The target is a bacterial type II toxin-antitoxin mRNA interferase toxin of the RelE/StbE family.

Target sequence: MVLFLTKTFQKNFQKLPKNIQTKVENSLRKIHLNPYTGKKLLGELEGEFSFRLGKYRIIYFIYREKNIWIETVRHRKDVYKKK

Starting binder, a 94-residue minibinder: QTALIAFRVPASGGNFGDFYLITTTDKDPKDLTDEEIKEIFKEMLEAIKDVVEDLEENAEETLKKFKEQLFTSFKQQFPGSEELLKELEKIKNQ

In silico complex, binder last:
Amino acid sequence: MVLFLTKTFQKNFQKLPKNIQTKVENSLRKIHLNPYTGKKLLGELEGEFSFRLGKYRIIYFIYREKNIWIETVRHRKDVYKKK
Amino acid sequence: QTALIAFRVPASGGNFGDFYLITTTDKDPKDLTDEEIKEIFKEMLEAIKDVVEDLEENAEETLKKFKEQLFTSFKQQFPGSEELLKELEKIKNQ
């Protein structure tokens, strides 16, 4: 099982404070061990997952039951906004 | 403690921007055996193949470029023995 980190995620990640970056890395390890540990999203983001990290959310989806696309890390209020 | 192993794959054409492939290990990456490194490489090649073949009309050329980029990343991160590198290159060309 492999995680794909998109360019969008990388840009979002770079803007985060260093202490939050470390927590995001820990969150990626958890998602890798169990991709279903996040909350399944509803509505317009149906089929995507959200992993909670304080006021931030890591948005990802599972492709072909194997490959995990880490799409972005956003503030909770921004999860349903367009990229 | 669980370590993240990351490999950068630069944009190589098609609809893909730069991305990273990540896996985890329970070992210090320096302690990975040649067999474990080969298995990680195979797993990442399969993941790239699955994505490229589903999303690209000209998958064969794009896939070849991504395989070369992944191989280059492994050489930089695991500059180990010439034997390991020859084995990875064989796997890449399969």
């Amino acid at each position: 099982m492999v995680l794909f980190l998109t360019k969008t995620f990388q840009k979002n990640f770079q803007k985060l404070p260093k202490n939050i970056q470390t927590k995001v890395e820990n969150s990626l390890r958890k998602i890798h061990l169990n991709p279903y540990t996040g909350k399944k999203l509803l509505g317009e983001l149906e089929g995507e997952f959200s992993f909670r990290l304080g006021k931030y959310r890591i948005i990802y989806f599972i492709y072909r039951e194997k490959n995990i696309w880490i799409e972005t890390v956003r503030h909770r209020k921004d999860v349903y906004k367009k990229k | 403690q669980t370590a993240l192993i990351a490999f950068r794959v630069p944009a190589s054409g098609g609809n893909f921007g730069d991305f990273y492939l990540i896996t985890t290990t329970d070992k210090d990456p320096k302690d990975l055996t040649d067999e474990e490194i080969k298995e990680i490489f195979k797993e990442m090649l399969e993941a790239i193949k699955d994505v490229v073949e589903d999303l690209e009309e000209n998958a064969e050329e794009t896939l070849k470029k991504f395989k070369e980029q992944l191989f280059t990343s492994f050489k930089q991160q695991f500059p180990g023995s010439e034997e390991l590198l020859k084995e990875l290159e064989k796997i890449k060309n399969q």

Nothing here is measured in a laboratory: all structures and binding effects are computational predictions.

Candidate 1. Does Y20W+I48L leave predicted binding better or worse than in the reference, the best design so far? Y20 lies in the binder's second strand and I48 in its first helix. The reference, here the starting binder, has no reliable placement on the target, so neither has assignable contacts.

Result: Neither; predicted binding looks about equal. The placement stays uncertain, and the reference stands.

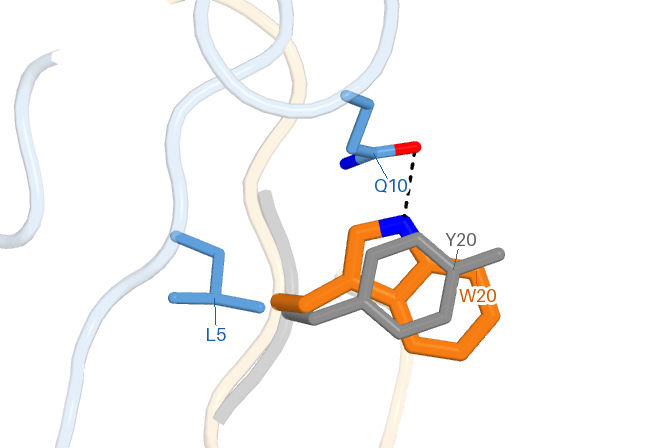
Y20W near target L5 and Q10, with the old side chain gray, the new one orange and target residues blue. In every panel, a dashed line is a polar contact in that particular model; the text follows the consensus of the predictions, so the two can differ.

Candidate 2. Does Y20W+L21A damage predicted binding? These are neighbors in the binder's second strand, both without established partners.

Result: It doesn't; modelled binding is about the same. A larger ring beside a trimmed leucine still gives no settled complex, and the pair is dropped.

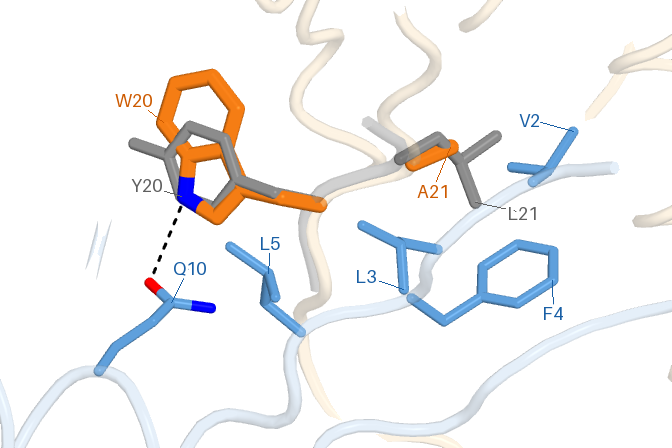
Y20W+L21A with target V2, L3, F4, L5 and Q10.

Candidate 3. Is I22L+T24H+A47N neutral for predicted binding? Binder I22 and T24 are in the second strand and A47 is in the first helix, all with unknown contacts.

Result: No, it is predicted to be detrimental. With no trustworthy structure before or after, the cause is unclear. The reference stays.

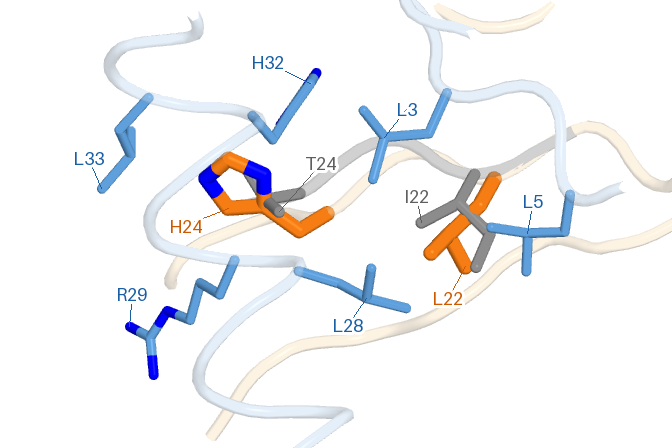
I22L+T24H with target L3, L5, L28, R29, H32 and L33.

Candidate 4. Is Y20W+I22A expected to bind better or worse than the reference? Both residues, still without defined partners, point from the same face of the binder's strand.

Result: Far better in the prediction, and this becomes the reference. The binder now docks: W20 and A22 form backbone hydrogen bonds with target L5 and L3, respectively, pairing strand with strand. W20 also lies against target L5, T6, K7 and Q10, and A22 against L5. Since Y20W did not suffice in candidates 1 and 2, the small alanine probably lets the backbones approach, though I22A is not tested alone.

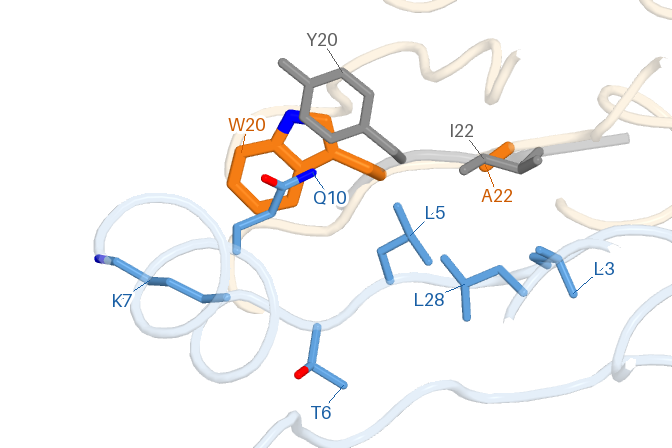
Y20W+I22A with target L3, L5, T6, K7, Q10 and L28.

Candidate 5. Does F16H+L21A+D26T harm modelled binding? In the binder, loop residue F16 has no lasting target contact, L21 rests on target V2 and F4, and loop residue D26 forms a salt bridge with target R29.

Result: It does; predicted binding suffers greatly, and the set is discarded. H16 stays clear of the target, A21 keeps only target F4, and uncharged T26 loses the bridge. That lost charge pair is a plausible cause, but contacts also rearrange around binder T2 and L4.

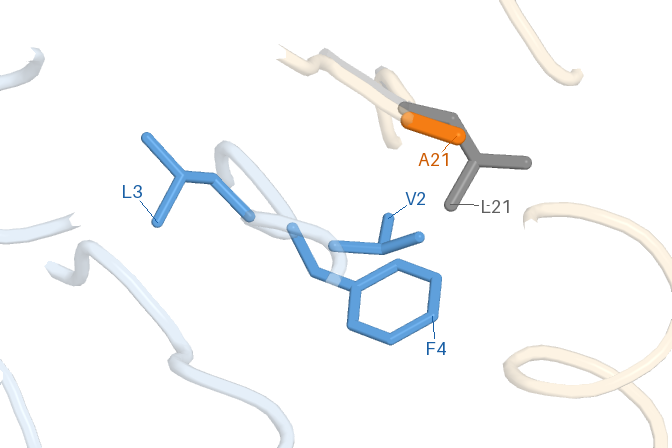
L21A with target V2, L3 and F4.

Candidate 6. Is F16H+I48L a neutral change in the model? Binder F16 has no regular partner, and I48 only grazes target F4.

Result: No, it is predicted to be beneficial, and both mutations enter the reference. Neither new residue holds a target contact. Binder D50 gains a hydrogen bond to target N67, so the effect may be indirect.

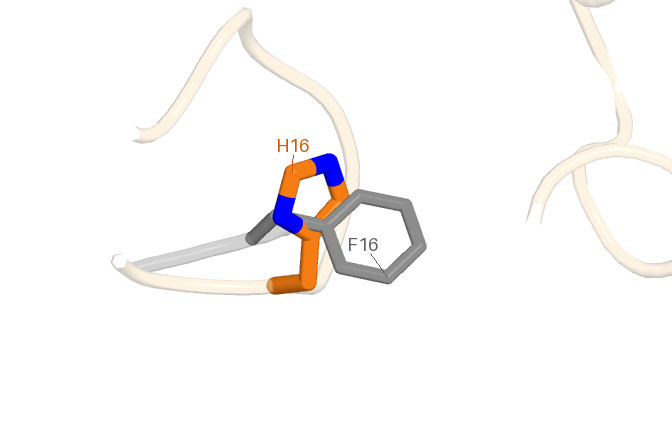
F16H, with no target residue close enough to be drawn.

Candidate 7. Does E43A+M44V+D54E make predicted binding better or worse? All are in the binder's first helix. E43 brushes target M1 and V2, M44 brushes V2, and D54 has a hydrogen bond to target Y63 and a salt bridge with R64.

Result: Much worse, as modelled, so the reference holds. A43 and V44 skim target V2, while the longer E54 keeps both polar links and leans on Y63. These contacts explain little, although farther away binder T2 loses target N26 and binder L4 loses target E25.

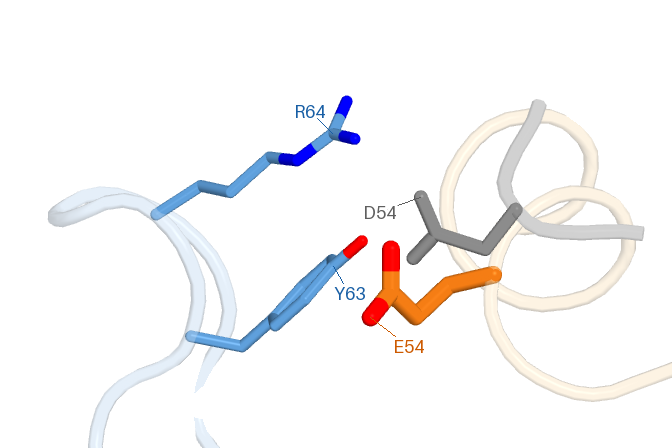
D54E with target Y63 and R64.

Candidate 8. Does F19K+V51A+E53D damage computed binding? The binder's strand residue F19 sits against target F4 and W69. On its helix, V51 touches target F4 and E53 forms a salt bridge with target R64.

Result: It does; predicted binding falls sharply, and none is kept. The binder shifts. K19 and A51 retain their partners, but the shorter D53 hardly reaches target R64. Both the broken bridge and a lysine placed against aromatic rings could contribute.

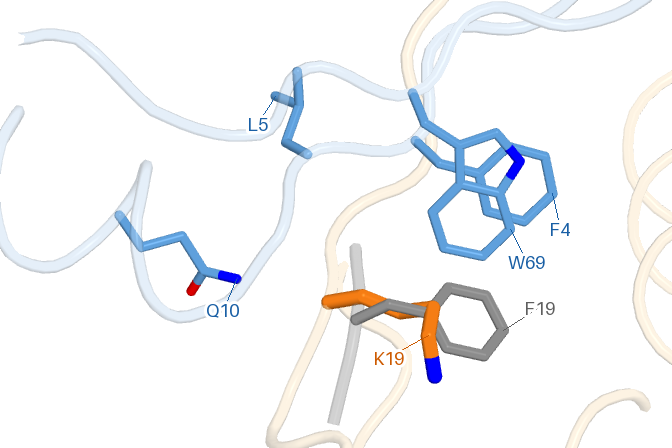
F19K with target F4, L5, Q10 and W69.

Candidate 9. Is L21R+A22F+D54E neutral as far as predicted binding goes? Binder L21 touches target F4, A22 pairs with target L3 and touches L5, and D54 bonds to target Y63 and R64.

Result: No, it is predicted to be highly detrimental and is rejected. No dependable placement remains. Docking survived D54E in candidate 7, so suspicion falls on added charge and bulk in the pairing strand.

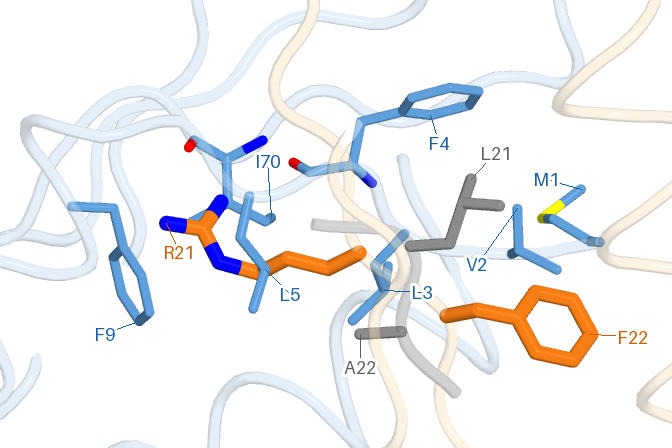
L21R+A22F, overlaid on the earlier design's pose, with target M1, V2, L3, F4, L5, F9 and I70.

Candidate 10. Should T2E+W20Y bind better or worse than the reference in the model? The binder's loop residue T2 touches E25, N26 and R29 on a target helix and hydrogen-bonds to N26. Binder W20 covers target L5, T6, K7 and Q10.

Result: Far worse, by prediction, and the reference is unchanged. E2 makes only glancing contact with target R29, perhaps repelled by target E25. Y20 keeps the backbone pairing, but its smaller ring misses target T6 and K7. Either loss could matter.

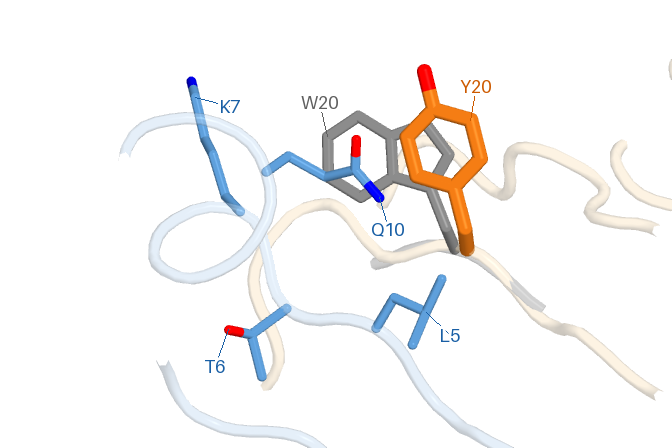
W20Y with target L5, T6, K7 and Q10.

Candidate 11. Does A22M+D26Y weaken predicted binding? Binder A22 pairs with target L3 and touches L5, while D26 supplies the salt bridge to target R29.

Result: It does; modelled binding suffers badly, and the pair is left behind. M22 keeps the pairing and reaches target L3, L5 and L28, but Y26 finds no lasting partner and binder T2 loses target N26. As in candidate 5, removing the acid at 26 accompanies a large decline, though methionine may also crowd the site.

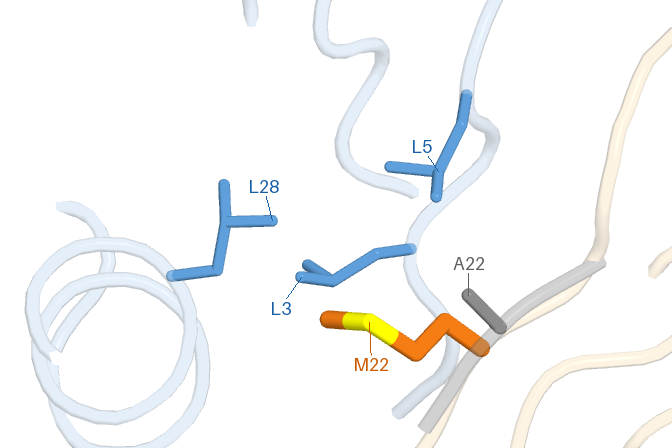
A22M with target L3, L5 and L28.

Candidate 12. Is P10K+L21A+T23I a neutral change for modelled binding? The binder's loop residue P10 has no stable target contact. In its strand, L21 rests on target F4 and T23 just brushes target H32.

Result: No, it is predicted to be beneficial, and all three join the reference. K10 stays off the target, A21 still meets target F4, and the more hydrophobic I23 settles against target H32. Binder T24 gains a backbone hydrogen bond to H32 and binder A47 meets target V2, while binder D50 trades its bond to target N67 for one to Y63. A snugger fit around H32 may help, but the credit cannot be divided.

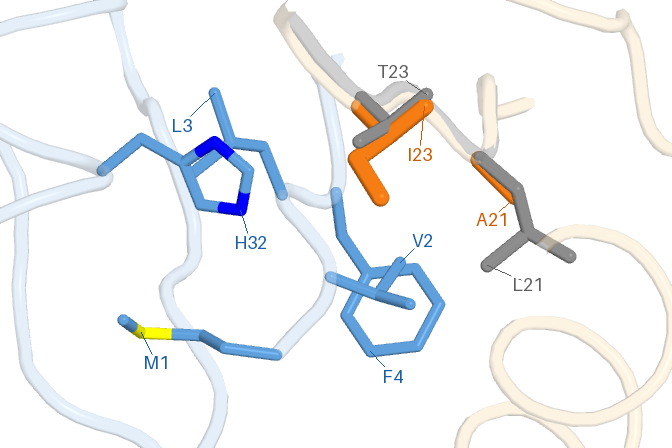
L21A+T23I with target M1, V2, L3, F4 and H32.

Candidate 13. Does W20V+D54Y leave predicted binding better or worse? Binder W20 spans target L5, T6, K7 and Q10, and D54 makes polar links to target Y63 and R64.

Result: Far worse in the model, so neither is adopted. V20 remains paired but gives up target T6 and K7. Y54 lies against target F61, Y63 and W69, yet loses the hydrogen bond and salt bridge. The new aromatic contacts apparently cannot offset the combined losses.

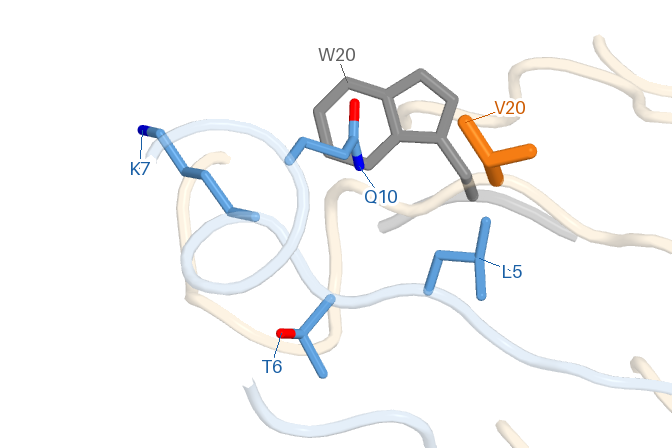
W20V with target L5, T6, K7 and Q10.

Candidate 14. Does A22P+D50E damage predicted binding? Binder A22 pairs with the backbone of target L3. The helix residue D50 has a backbone hydrogen bond to target Y63 and salt bridges with target R64 and K66.

Result: It does; computed binding suffers severely, and the reference stays. Docking becomes uncertain. Proline lacks the amide hydrogen used in strand pairing, a likely cause, though the longer acid at 50 may also fit poorly.

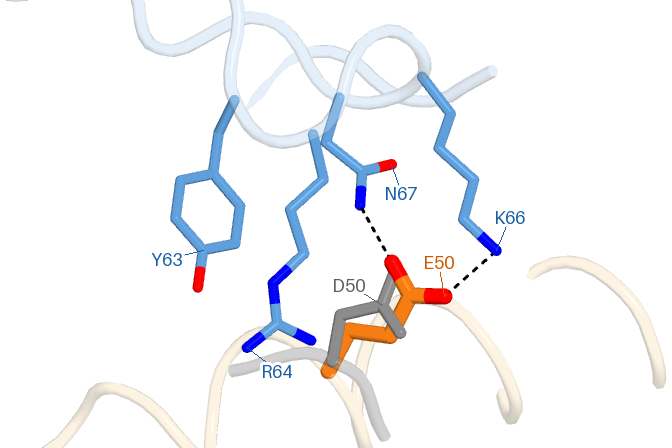
D50E with target Y63, R64, K66 and N67.

Candidate 15. Is F19A+L48R+D50N neutral in the prediction? Binder F19 touches target F4 and W69, L48 grazes target F4, and D50 bridges target R64 and K66.

Result: No, it is predicted to be very detrimental and is set aside. The model no longer places the binder reliably. Removing an aromatic ring, neutralizing an acid and adding a positive charge could each be responsible.

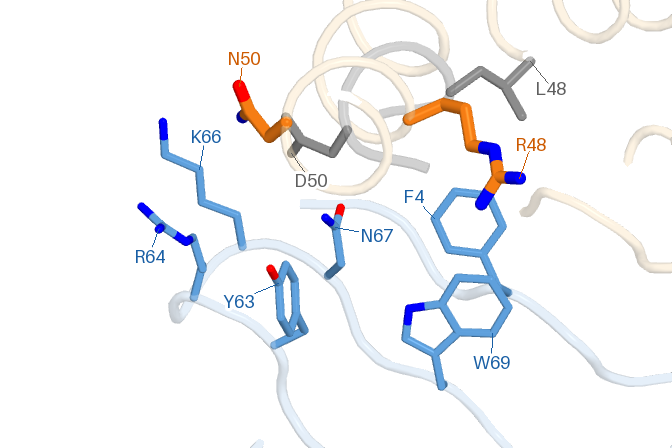
L48R+D50N with target F4, Y63, R64, K66, N67 and W69.

Candidate 16. Is predicted binding better or worse with W20Y+E43Q? Binder W20 covers target L5, T6, K7 and Q10, whereas E43 only skims target M1 and V2.

Result: Worse, as computed, and the reference remains. Q43 makes the same faint contacts, while Y20 again loses target T6 and K7. This points toward the value of tryptophan's broad ring, although the lost charge at 43 may contribute.

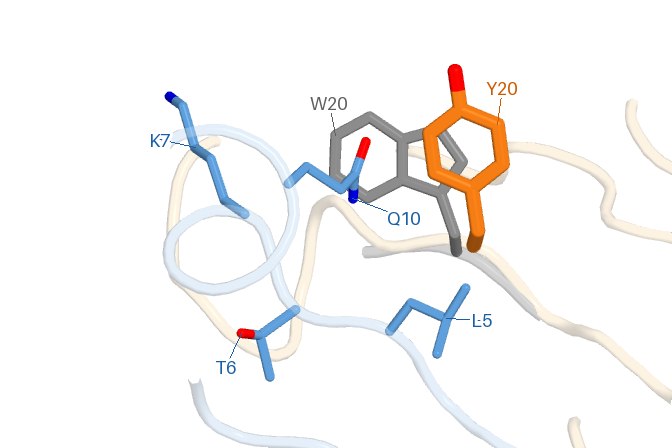
W20Y with target L5, T6, K7 and Q10.

Candidate 17. Does F19Y+E53I hurt modelled binding? Binder F19 lies against target F4 and W69, and E53 is salt-bridged to target R64.

Result: It does; predicted binding drops steeply, and the pair is not kept. Y19 retains both partners, but I53 leaves the target, and binder D50 loses some contact with target Y63 and R64. As in candidate 8, the broken bridge is a suspect, but position 19 changes in both.

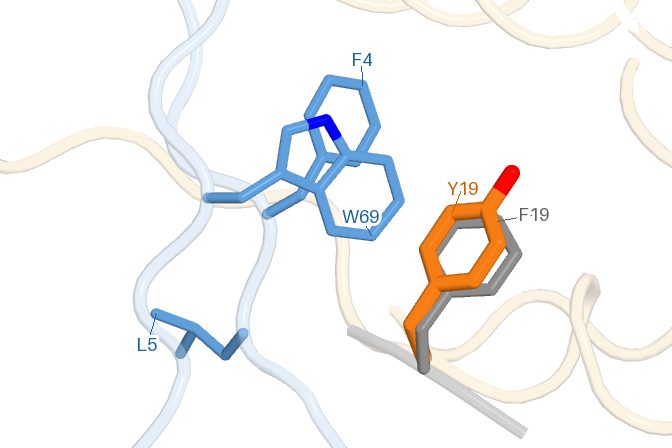
F19Y with target F4, L5 and W69.

Candidate 18. Is A22V+M44I neutral for predicted binding? Binder A22 pairs with target L3 and touches L5, while M44 lightly meets target V2.

Result: No, it is predicted to be strongly detrimental, so the reference stands. Both new residues keep those contacts, but binder W20 slips off target T6 and K7. Branched valine may nudge the strand out of position, though M44I cannot be excluded.

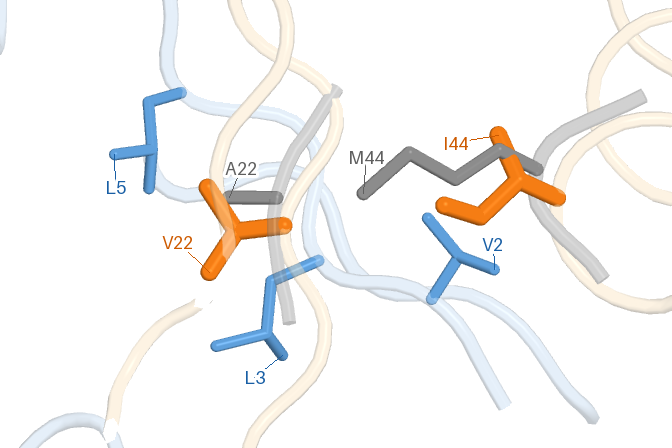
A22V+M44I with target V2, L3 and L5.

Candidate 19. Does T24Q+A47T leave modelled binding better or worse? Binder T24 nestles against target L28, R29 and H32, hydrogen-bonding to the latter two. Binder A47 touches target V2 and F4.

Result: Far worse, by prediction, and neither is retained. The complex loses its well-defined arrangement. Both side chains grow, which suggests that one or both sites have little spare room.

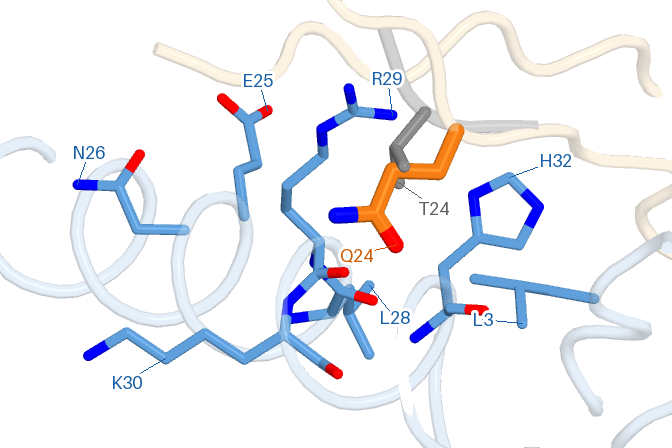
T24Q, overlaid on the earlier design's pose, with target L3, E25, N26, L28, R29, K30 and H32.

The best design overall is candidate 12, carrying P10K+F16H+Y20W+L21A+I22A+T23I+I48L. It has a confidently modelled interface and is predicted to bind far better than the starting binder.

Final sequence: QTALIAFRVKASGGNHGDFWAAITTDKDPKDLTDEEIKEIFKEMLEALKDVVEDLEENAEETLKKFKEQLFTSFKQQFPGSEELLKELEKIKNQ

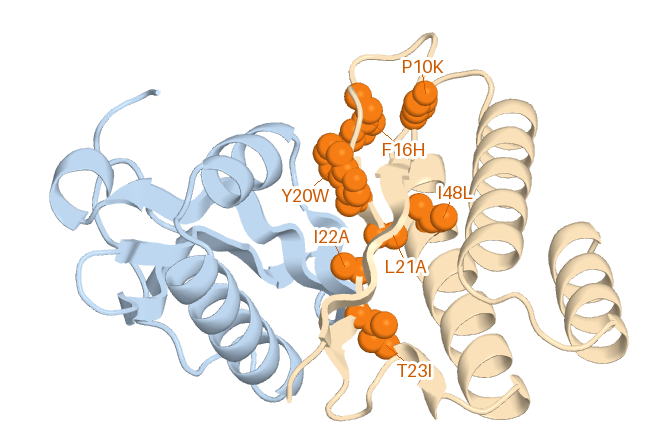
The whole final complex, with the target pale blue, the binder pale orange and side chains that differ from the start as orange spheres.

For this target, the predictions favor a binder strand that pairs with the backbone of target L3 and L5, with a broad tryptophan at binder position 20 and a small alanine at 22. They favor nonpolar side chains at binder 19, 21, 47 and 51 around target F4, with phenylalanine at 19 also reaching target W69. Along the target helix, the preferred design uses binder I23 against H32 and compact, hydrogen-bonding threonines at 2 and 24 against N26, R29 and H32, with binder L4 resting on E25 and L28.

The predictions also favor acids facing the target's basic residues: binder D26 for target R29, and binder D50, E53 and D54 around target R64, with D50 also reaching K66. They disfavor designs that put proline or larger residues at 22, shrink the ring at 20, add positive charge near target F4, or remove or resize those acids. Because every candidate combines mutations, each single-position preference remains an inference.